# Tuning a minibinder against a bacterial acetyltransferase

The target was an acetyltransferase from a Chitinophagaceae bacterium.

Target sequence: MIAANVTINPLAFIATGAICNTGCIVEHECAVGEFAHIGPGAVLCGNVKVGAGSFVGANAVIRQGVTIGNNAMIGAGAVVVKDVADGVTVVGVPAK

Starting minibinder: SREERLFRKLRKHIPAFMRIHREFQREGRLSPAAKRIYRRILRSSGVSPRDTLRFARVNFGEEFARALQ

Predicted structure:
């Protein structure tokens, strides 16, 4: 599902059941896994991968090239600058 | 921050929030079953109804939060 004011740029892939919520930005070549949730206002910079079932909180920013694993949880407002393993929860700026 | 604290307290319930939010997006409303799941979150989380609704509003949107009320 793609909500209002969402930007999805070329070559981005949004899998079955994924939600791109209001005002989020999915930059070039991102992949959003099945049933993942991209929260309101979140930004996936270029070539970001979000694993299946993962939650990206409101207004989080995911740096270019980062891979977020399956069932990971990114807190609202977090700035993620390195990969996040499956099942891991990170919060804050920078996220850890 | 308040959002970090709420996130940490509610994080084990996020999968349930994601499931009922997906239903809401597909159907335009929350079923009685979805509302029962929300009430269970309220009982088990230790977070006030007001703060739980704030978490839902921030992370899932205004329309979803309104439907939970």
């Amino acid at each position: 599902m793609i909500a209002a004011n969402v930007t999805i740029n070329p070559l981005a892939f949004i899998a079955t059941g994924a939600i791109c919520n209001t005002g989020c930005i999915v930059e070039h070549e991102c992949a959003v896994g099945e049933f993942a949730h991209i929260g309101p206002g979140a930004v996936l910079c270029g070539n970001v991968k979000v694993g299946a079932g993962s939650f990206v909180g409101a207004n989080a920013v995911i740096r270019q090239g980062v891979t977020i694993g399956n069932n990971a949880m990114i807190g609202a407002g977090a700035v993620v600058v390195k990969d996040v393993a499956d099942g891991v929860t990170v919060v804050g700026v920078p996220a850890k | 921050s308040r959002e970090e604290r709420l996130f940490r307290k509610l994080r084990k319930h996020i999968p349930a929030f994601m499931r009922i939010h997906r239903e809401f997006q597909r159907e335009g409303r929350l079923s009685p079953a979805a509302k029962r799941i929300y009430r269970r979150i309220l009982r088990s989380s230790g977070v006030s109804p007001r703060d739980t609704l704030r978490f839902a509003r921030v992370n899932f949107g205004e329309e979803f939060a309104r439907a939970l009320q």

Every structure and every change in binding described here was predicted by computation rather than measured.

## Round 1: p.Phe7Tyr and p.Ile14Asn

With p.Phe7Tyr and p.Ile14Asn in the binder's first helix, the modelled complex appeared far less stable than that of the starting design. Binder Phe7 had rested against target Phe55, Met73, Ile74, Gly75, Thr89 and Val91, and binder Ile14 against target Phe55 and Met73. The variant could not be placed reliably on the target. Both substitutions brought polar groups to a largely nonpolar surface, a plausible penalty, though their effects could not be separated.

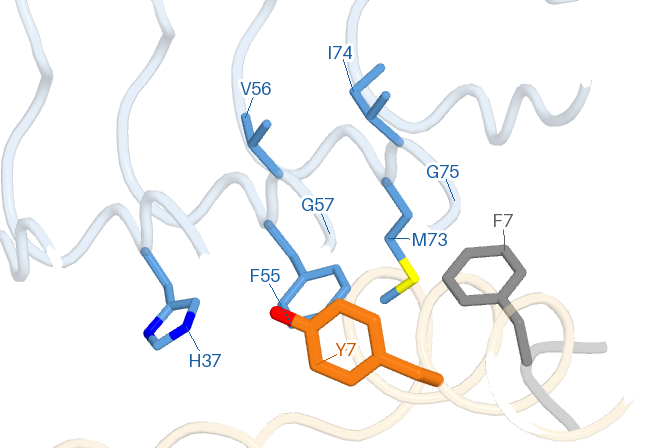
The p.Phe7Tyr substitution, overlaid on the earlier pose, with the old side chain in gray, the new one in orange and target residues including Phe55 and Met73 in blue. These views use one predicted model apiece and draw its polar contacts as dashes; the text counts only contacts that most of the models share.

## Round 2: p.Ile14Tyr

This round evaluated p.Ile14Tyr, and the binder was predicted to bind far more weakly than the starting design. No convincing binding arrangement emerged. The compact isoleucine had fitted against target Phe55 and Met73, where a larger ring with a hydroxyl group may have been hard to accommodate.

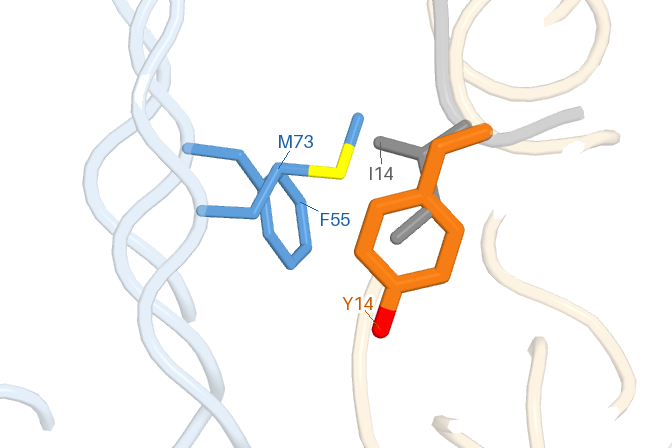
The p.Ile14Tyr substitution beside target Phe55 and Met73.

## Round 3: p.Phe7Leu

Under p.Phe7Leu, predicted binding to the target improved. Binder Leu7 kept contact with target Phe55 and Thr89 but gave up Met73, Ile74, Gly75 and Val91, while binder Met18 newly reached target Gly53. A smaller side chain that was still hydrophobic may have let helix 1 settle more comfortably, despite touching less of the target itself. The variant became the best design so far.

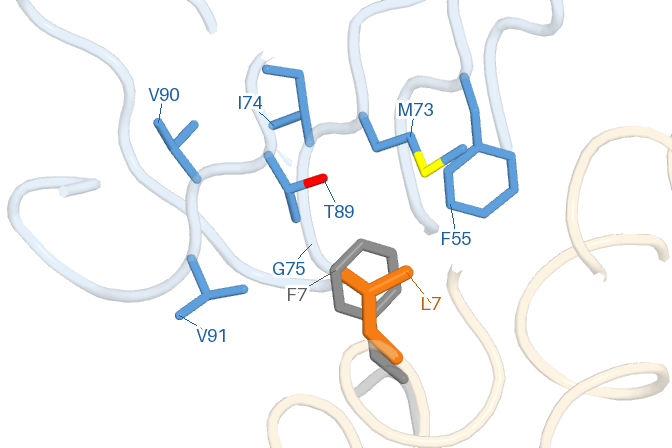
The p.Phe7Leu substitution among target Phe55, Met73, Thr89 and Val91.

## Round 4: p.Glu3Ala

Carrying p.Glu3Ala, the modelled complex appeared much less stable than that of the best design so far. Near the start of helix 1, binder Glu3 had leaned on target Ala76, whereas alanine made no lasting contact. The lost reach may have mattered, although so small a contact hardly explained the size of the drop. Glu3 was retained.

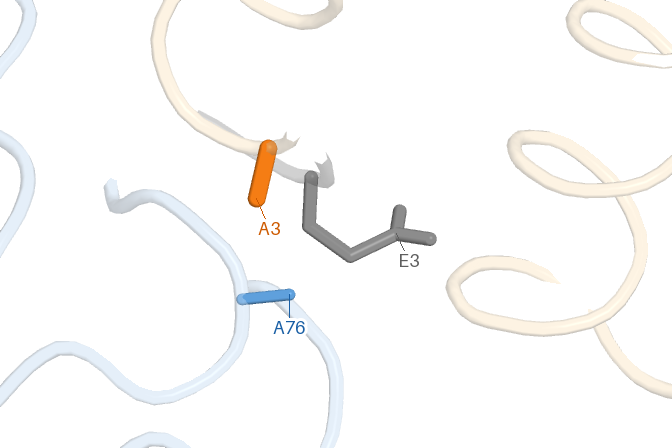
The p.Glu3Ala substitution near target Ala76.

## Round 5: p.Ile14His and p.Gly61Gln

Evaluated together, p.Ile14His and p.Gly61Gln gave a binder expected to bind far more weakly than the best design so far. Its position on the target was uncertain. Histidine put a polar ring where binder Ile14 had met target Phe55 and Met73, and glutamine replaced a flexible loop glycine that had grazed target Pro40. Either could have been responsible, and neither was kept.

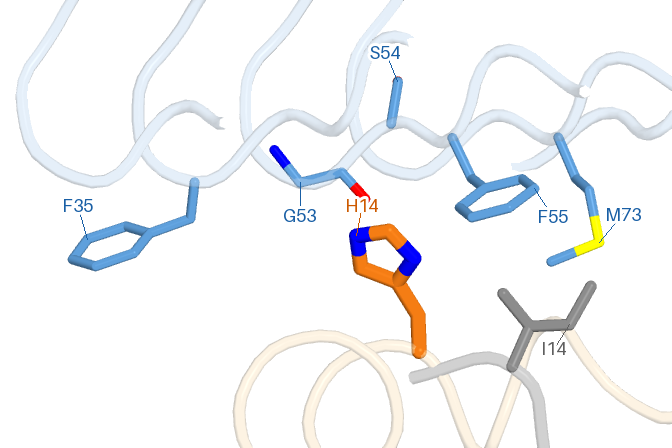
The p.Ile14His substitution with target Phe35, Phe55 and Met73.

## Round 6: p.Met18Leu and p.Phe55Met

Computed binding under p.Met18Leu and p.Phe55Met was severely impaired. Binder Met18, in helix 1, had lain against target His37, Gly53 and Phe55, while the binder's own Phe55, in helix 3, had only brushed target Phe55. The variant had no dependable placement and was dropped. Both replacements were hydrophobic, suggesting that shape also mattered at one or both sites.

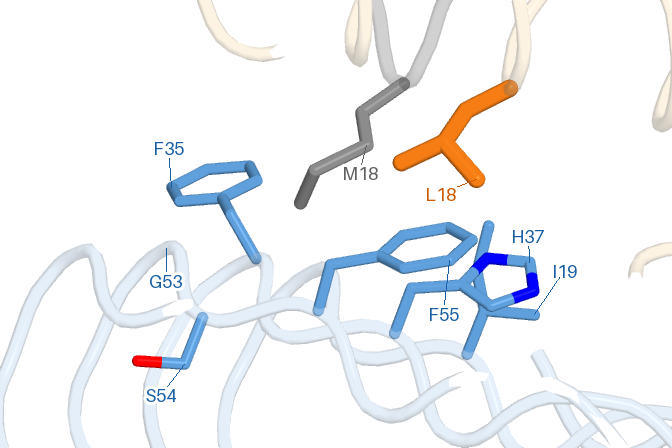
The p.Met18Leu substitution facing target His37, Gly53 and Phe55.

## Round 7: p.Asn59Gln

With p.Asn59Gln in helix 3, the predicted complex looked far less stable than that of the best design so far. Glutamine still touched target Phe55 and hydrogen-bonded to the backbone of target Ala58, but the bond from the binder's backbone to target His37 disappeared. Binder Leu7 also lost target Phe55 and Thr89, and binder Met18 lost target His37. One extra methylene group seemed to have shifted the binder enough to disturb another helix, and Asn59 stayed.

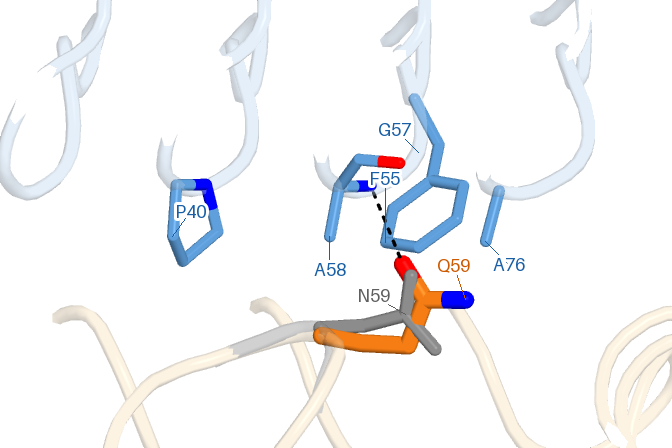
The p.Asn59Gln substitution near target Pro40, Phe55 and Ala58.

## Round 8: p.Glu4Gln and p.Arg22Lys

This round evaluated p.Glu4Gln and p.Arg22Lys, both in helix 1. The binder was predicted to bind much more weakly than the best design so far. Binder Gln4 preserved the contact with target Val91, but Lys22 held only target Ile19, where arginine had also covered Phe35. Binder Leu7, Pro15 and Met18 lost target Phe55, Met73 and Gly53, respectively. Arginine's flat guanidinium group may suit an aromatic neighbour better than lysine's amine does, but the charge removed at position 4 could also have contributed. Both substitutions were discarded.

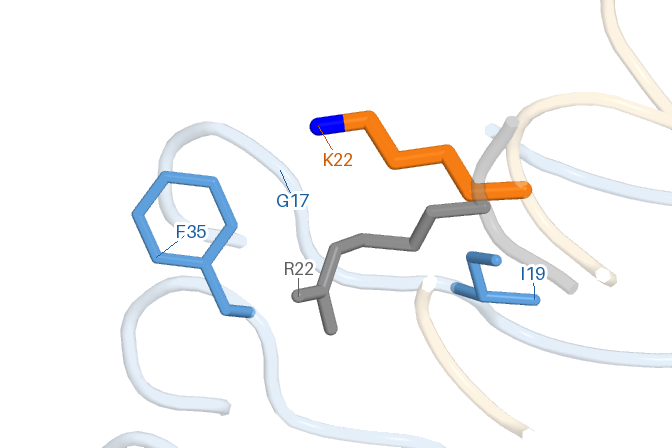
The p.Arg22Lys substitution beside target Gly17, Ile19 and Phe35.

## Round 9: p.Phe55Gln

Under p.Phe55Gln, predicted binding was sharply impaired. Binder Phe55 had made only glancing contact with target Phe55, yet without it no reliable complex was found. That contact did not explain the result; perhaps the ring supported the binder's own helical packing. The phenylalanine remained.

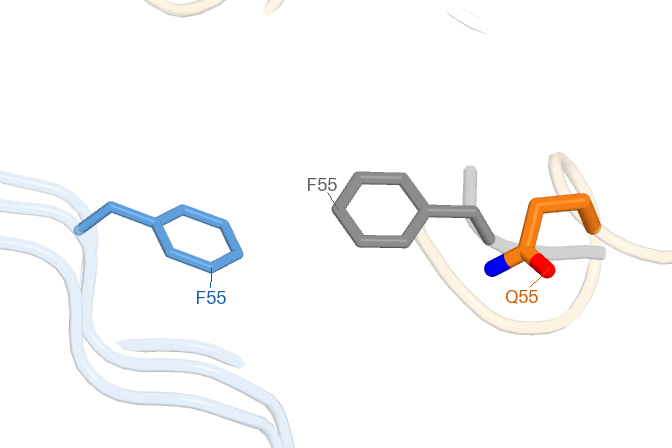
The p.Phe55Gln substitution, overlaid on the earlier pose, opposite target Phe55.

## Round 10: p.Glu3Phe and p.Gly61Leu

Carrying p.Glu3Phe and p.Gly61Leu, the computed complex appeared far less stable than that of the best design so far. Binder Glu3 had contacted target Ala76 and binder Gly61 had skimmed target Pro40, but the variant's geometry was too uncertain to assign new contacts. As in round 5, replacing glycine may have strained the loop, although neither round isolated that change. The pair was set aside.

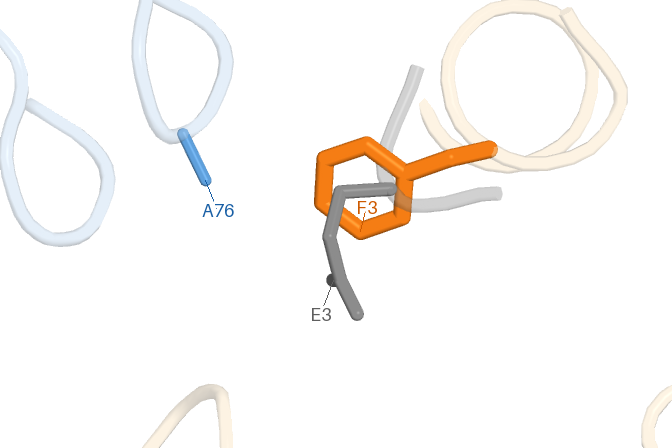
The p.Glu3Phe substitution, overlaid on the earlier pose, near target Ala76.

## Round 11: p.Glu4Asp

Evaluated alone, p.Glu4Asp gave a binder expected to bind more strongly than the best design so far. Binder Asp4 sat against target Val91 as glutamate had, and binder Pro15 lost its contact with target Met73, so the contacts did not account for the gain. A shorter side chain with the same charge may simply have fitted better. Asp4 was carried forward alongside Leu7.

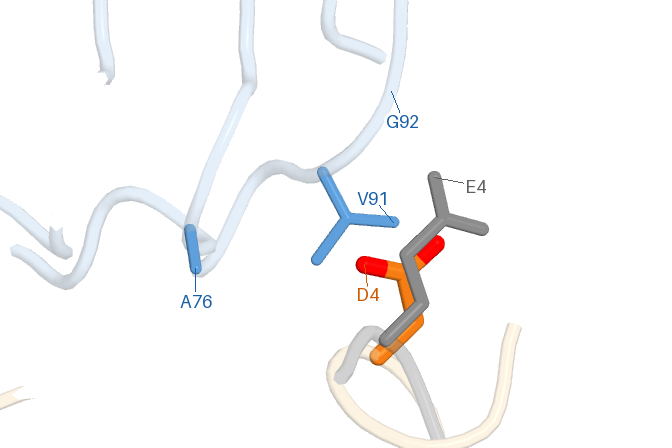
The p.Glu4Asp substitution with target Ala76, Val91 and Gly92.

## Round 12: p.Met18Tyr

Modelled binding under p.Met18Tyr was greatly impaired. Binder Met18 had by then nestled among target Ala36, His37, Gly53 and Phe55, whereas the tyrosine variant found no clear seat on the target. A flexible, unbranched chain probably followed this surface in a way that a rigid ring could not. Met18 was kept.

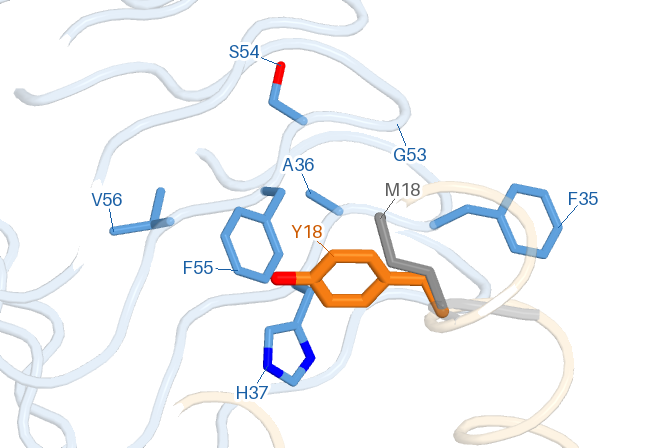
The p.Met18Tyr substitution, overlaid on the earlier pose, among target Ala36, His37, Gly53 and Phe55.

## Round 13: p.Arg11Lys and p.Ile14Asn

With p.Arg11Lys and p.Ile14Asn in helix 1, the predicted complex appeared far less stable than that of the best design so far. Binder Arg11 and Ile14 had both touched target Met73, with Ile14 also reaching target Phe55. The variant could not be positioned with confidence and was rejected. Every variant lacking Ile14 had fared badly, which pointed to lost hydrophobic packing without ruling out a cost from Lys11.

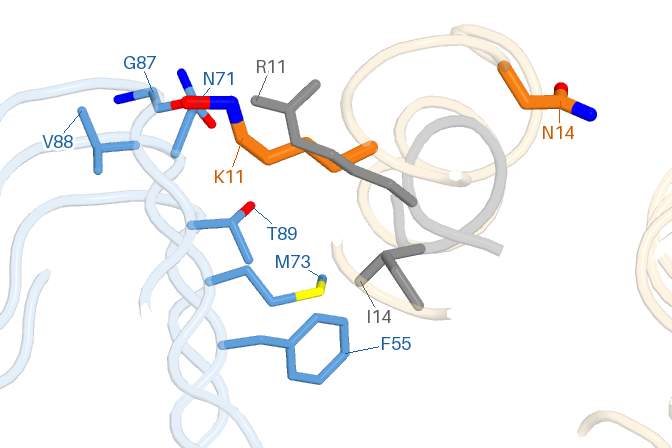
The p.Arg11Lys and p.Ile14Asn substitutions near target Phe55, Met73, Gly87 and Thr89.

## Round 14: p.Asp4Trp

This round evaluated p.Asp4Trp, and the binder was computed to bind more weakly than the best design so far. Tryptophan kept the contact with target Val91, added target Gly92 and hydrogen-bonded to the backbone of target Ala76. Its bulk, or the loss of negative charge, may have outweighed those additions. Asp4 stayed.

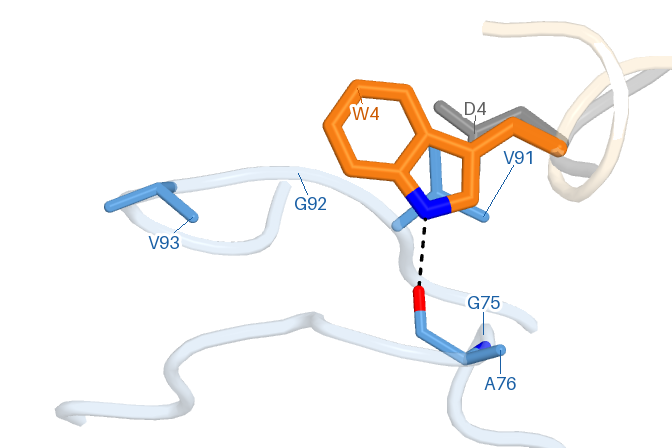
The p.Asp4Trp substitution beside target Ala76, Val91 and Gly92.

## Round 15: p.Glu3Met and p.Thr52Ile

Under p.Glu3Met and p.Thr52Ile, predicted binding improved. Binder Glu3 no longer had a persistent target contact by this stage, and methionine only grazed target Ala76. At binder position 52, in helix 3, neither threonine nor isoleucine steadily engaged the target. The contacts thus explained little, though either substitution might have steadied the binder's helices. Both joined the best design so far.

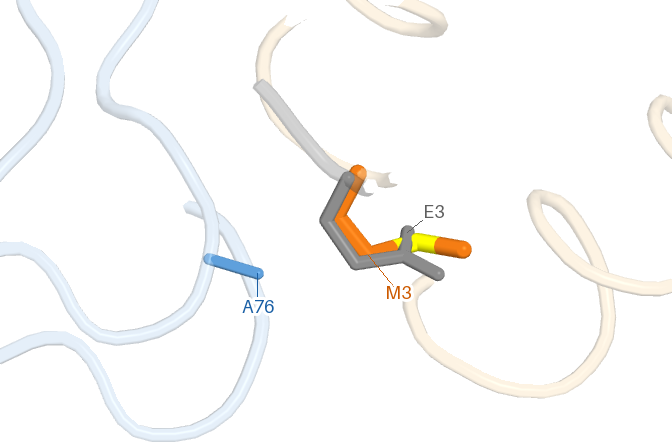
The p.Glu3Met substitution near target Ala76.

## Round 16: p.Asp4Glu

Carrying p.Asp4Glu, the modelled complex appeared less stable than that of the best design so far. Both side chains lay against target Val91, so the contacts again offered no explanation. The reversal agreed with round 11 in favoring the shorter acid, which was retained.

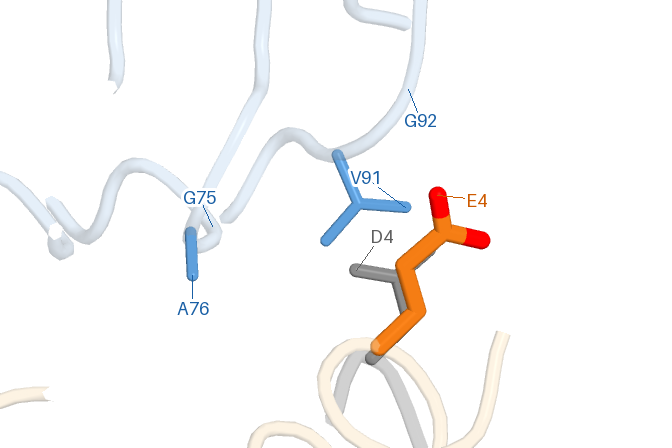
The p.Asp4Glu substitution with target Ala76, Val91 and Gly92.

## The final design

The best design overall combined p.Glu3Met, p.Glu4Asp, p.Phe7Leu and p.Thr52Ile. It was predicted to bind far better than the starting design, with a confidently modelled interface.

Final sequence: SRMDRLLRKLRKHIPAFMRIHREFQREGRLSPAAKRIYRRILRSSGVSPRDILRFARVNFGEEFARALQ

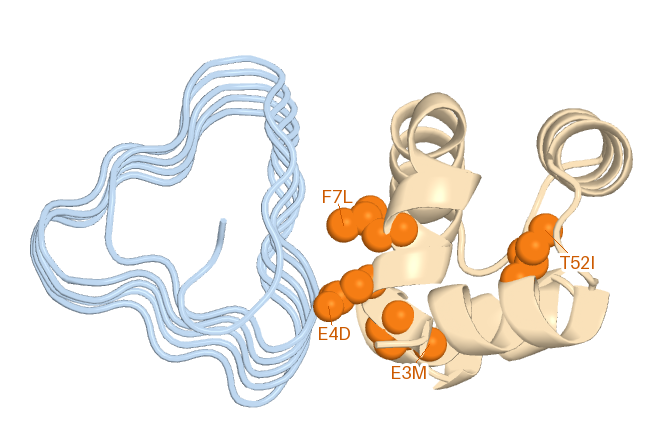
The whole final complex, with the target in pale blue, the binder in pale orange and the side chains that differ from the start as orange spheres.

## What this target wants from a binder

The predictions favored moderately sized hydrophobic side chains along helix 1, with binder Leu7, Ile14 and Met18 all meeting target Phe55. Binder Arg11 lay against target Met73 and hydrogen-bonded to target Thr89 and the backbone of target Gly87. At one end of the helix, a short acid at position 4 was preferred beside target Val91. At the other, binder His21, Arg22 and Gln25 gathered around target Ile19, with the arginine also covering target Phe35.

In helix 3, the favored design kept aromatic rings at positions 55 and 60 against target Phe55, and the backbone of binder Phe60 hydrogen-bonded to target Asn21. Position 59 suited the short amide of asparagine, which bonded to the backbone of target Ala58 while its own backbone reached target His37. Binder Met3 and Ile52 were favored as a pair, despite little direct contact.

The predictions argued against tyrosine at binder positions 14 and 18, glutamine at 55 and 59, alanine at 3 and larger side chains at 4. Polar replacements for Ile14 and any loss of Gly61 also looked risky, although that evidence came from paired substitutions. Additional contacts were no guarantee of stronger predicted binding, since at positions 4 and 7 the smallest side chain tried fared best.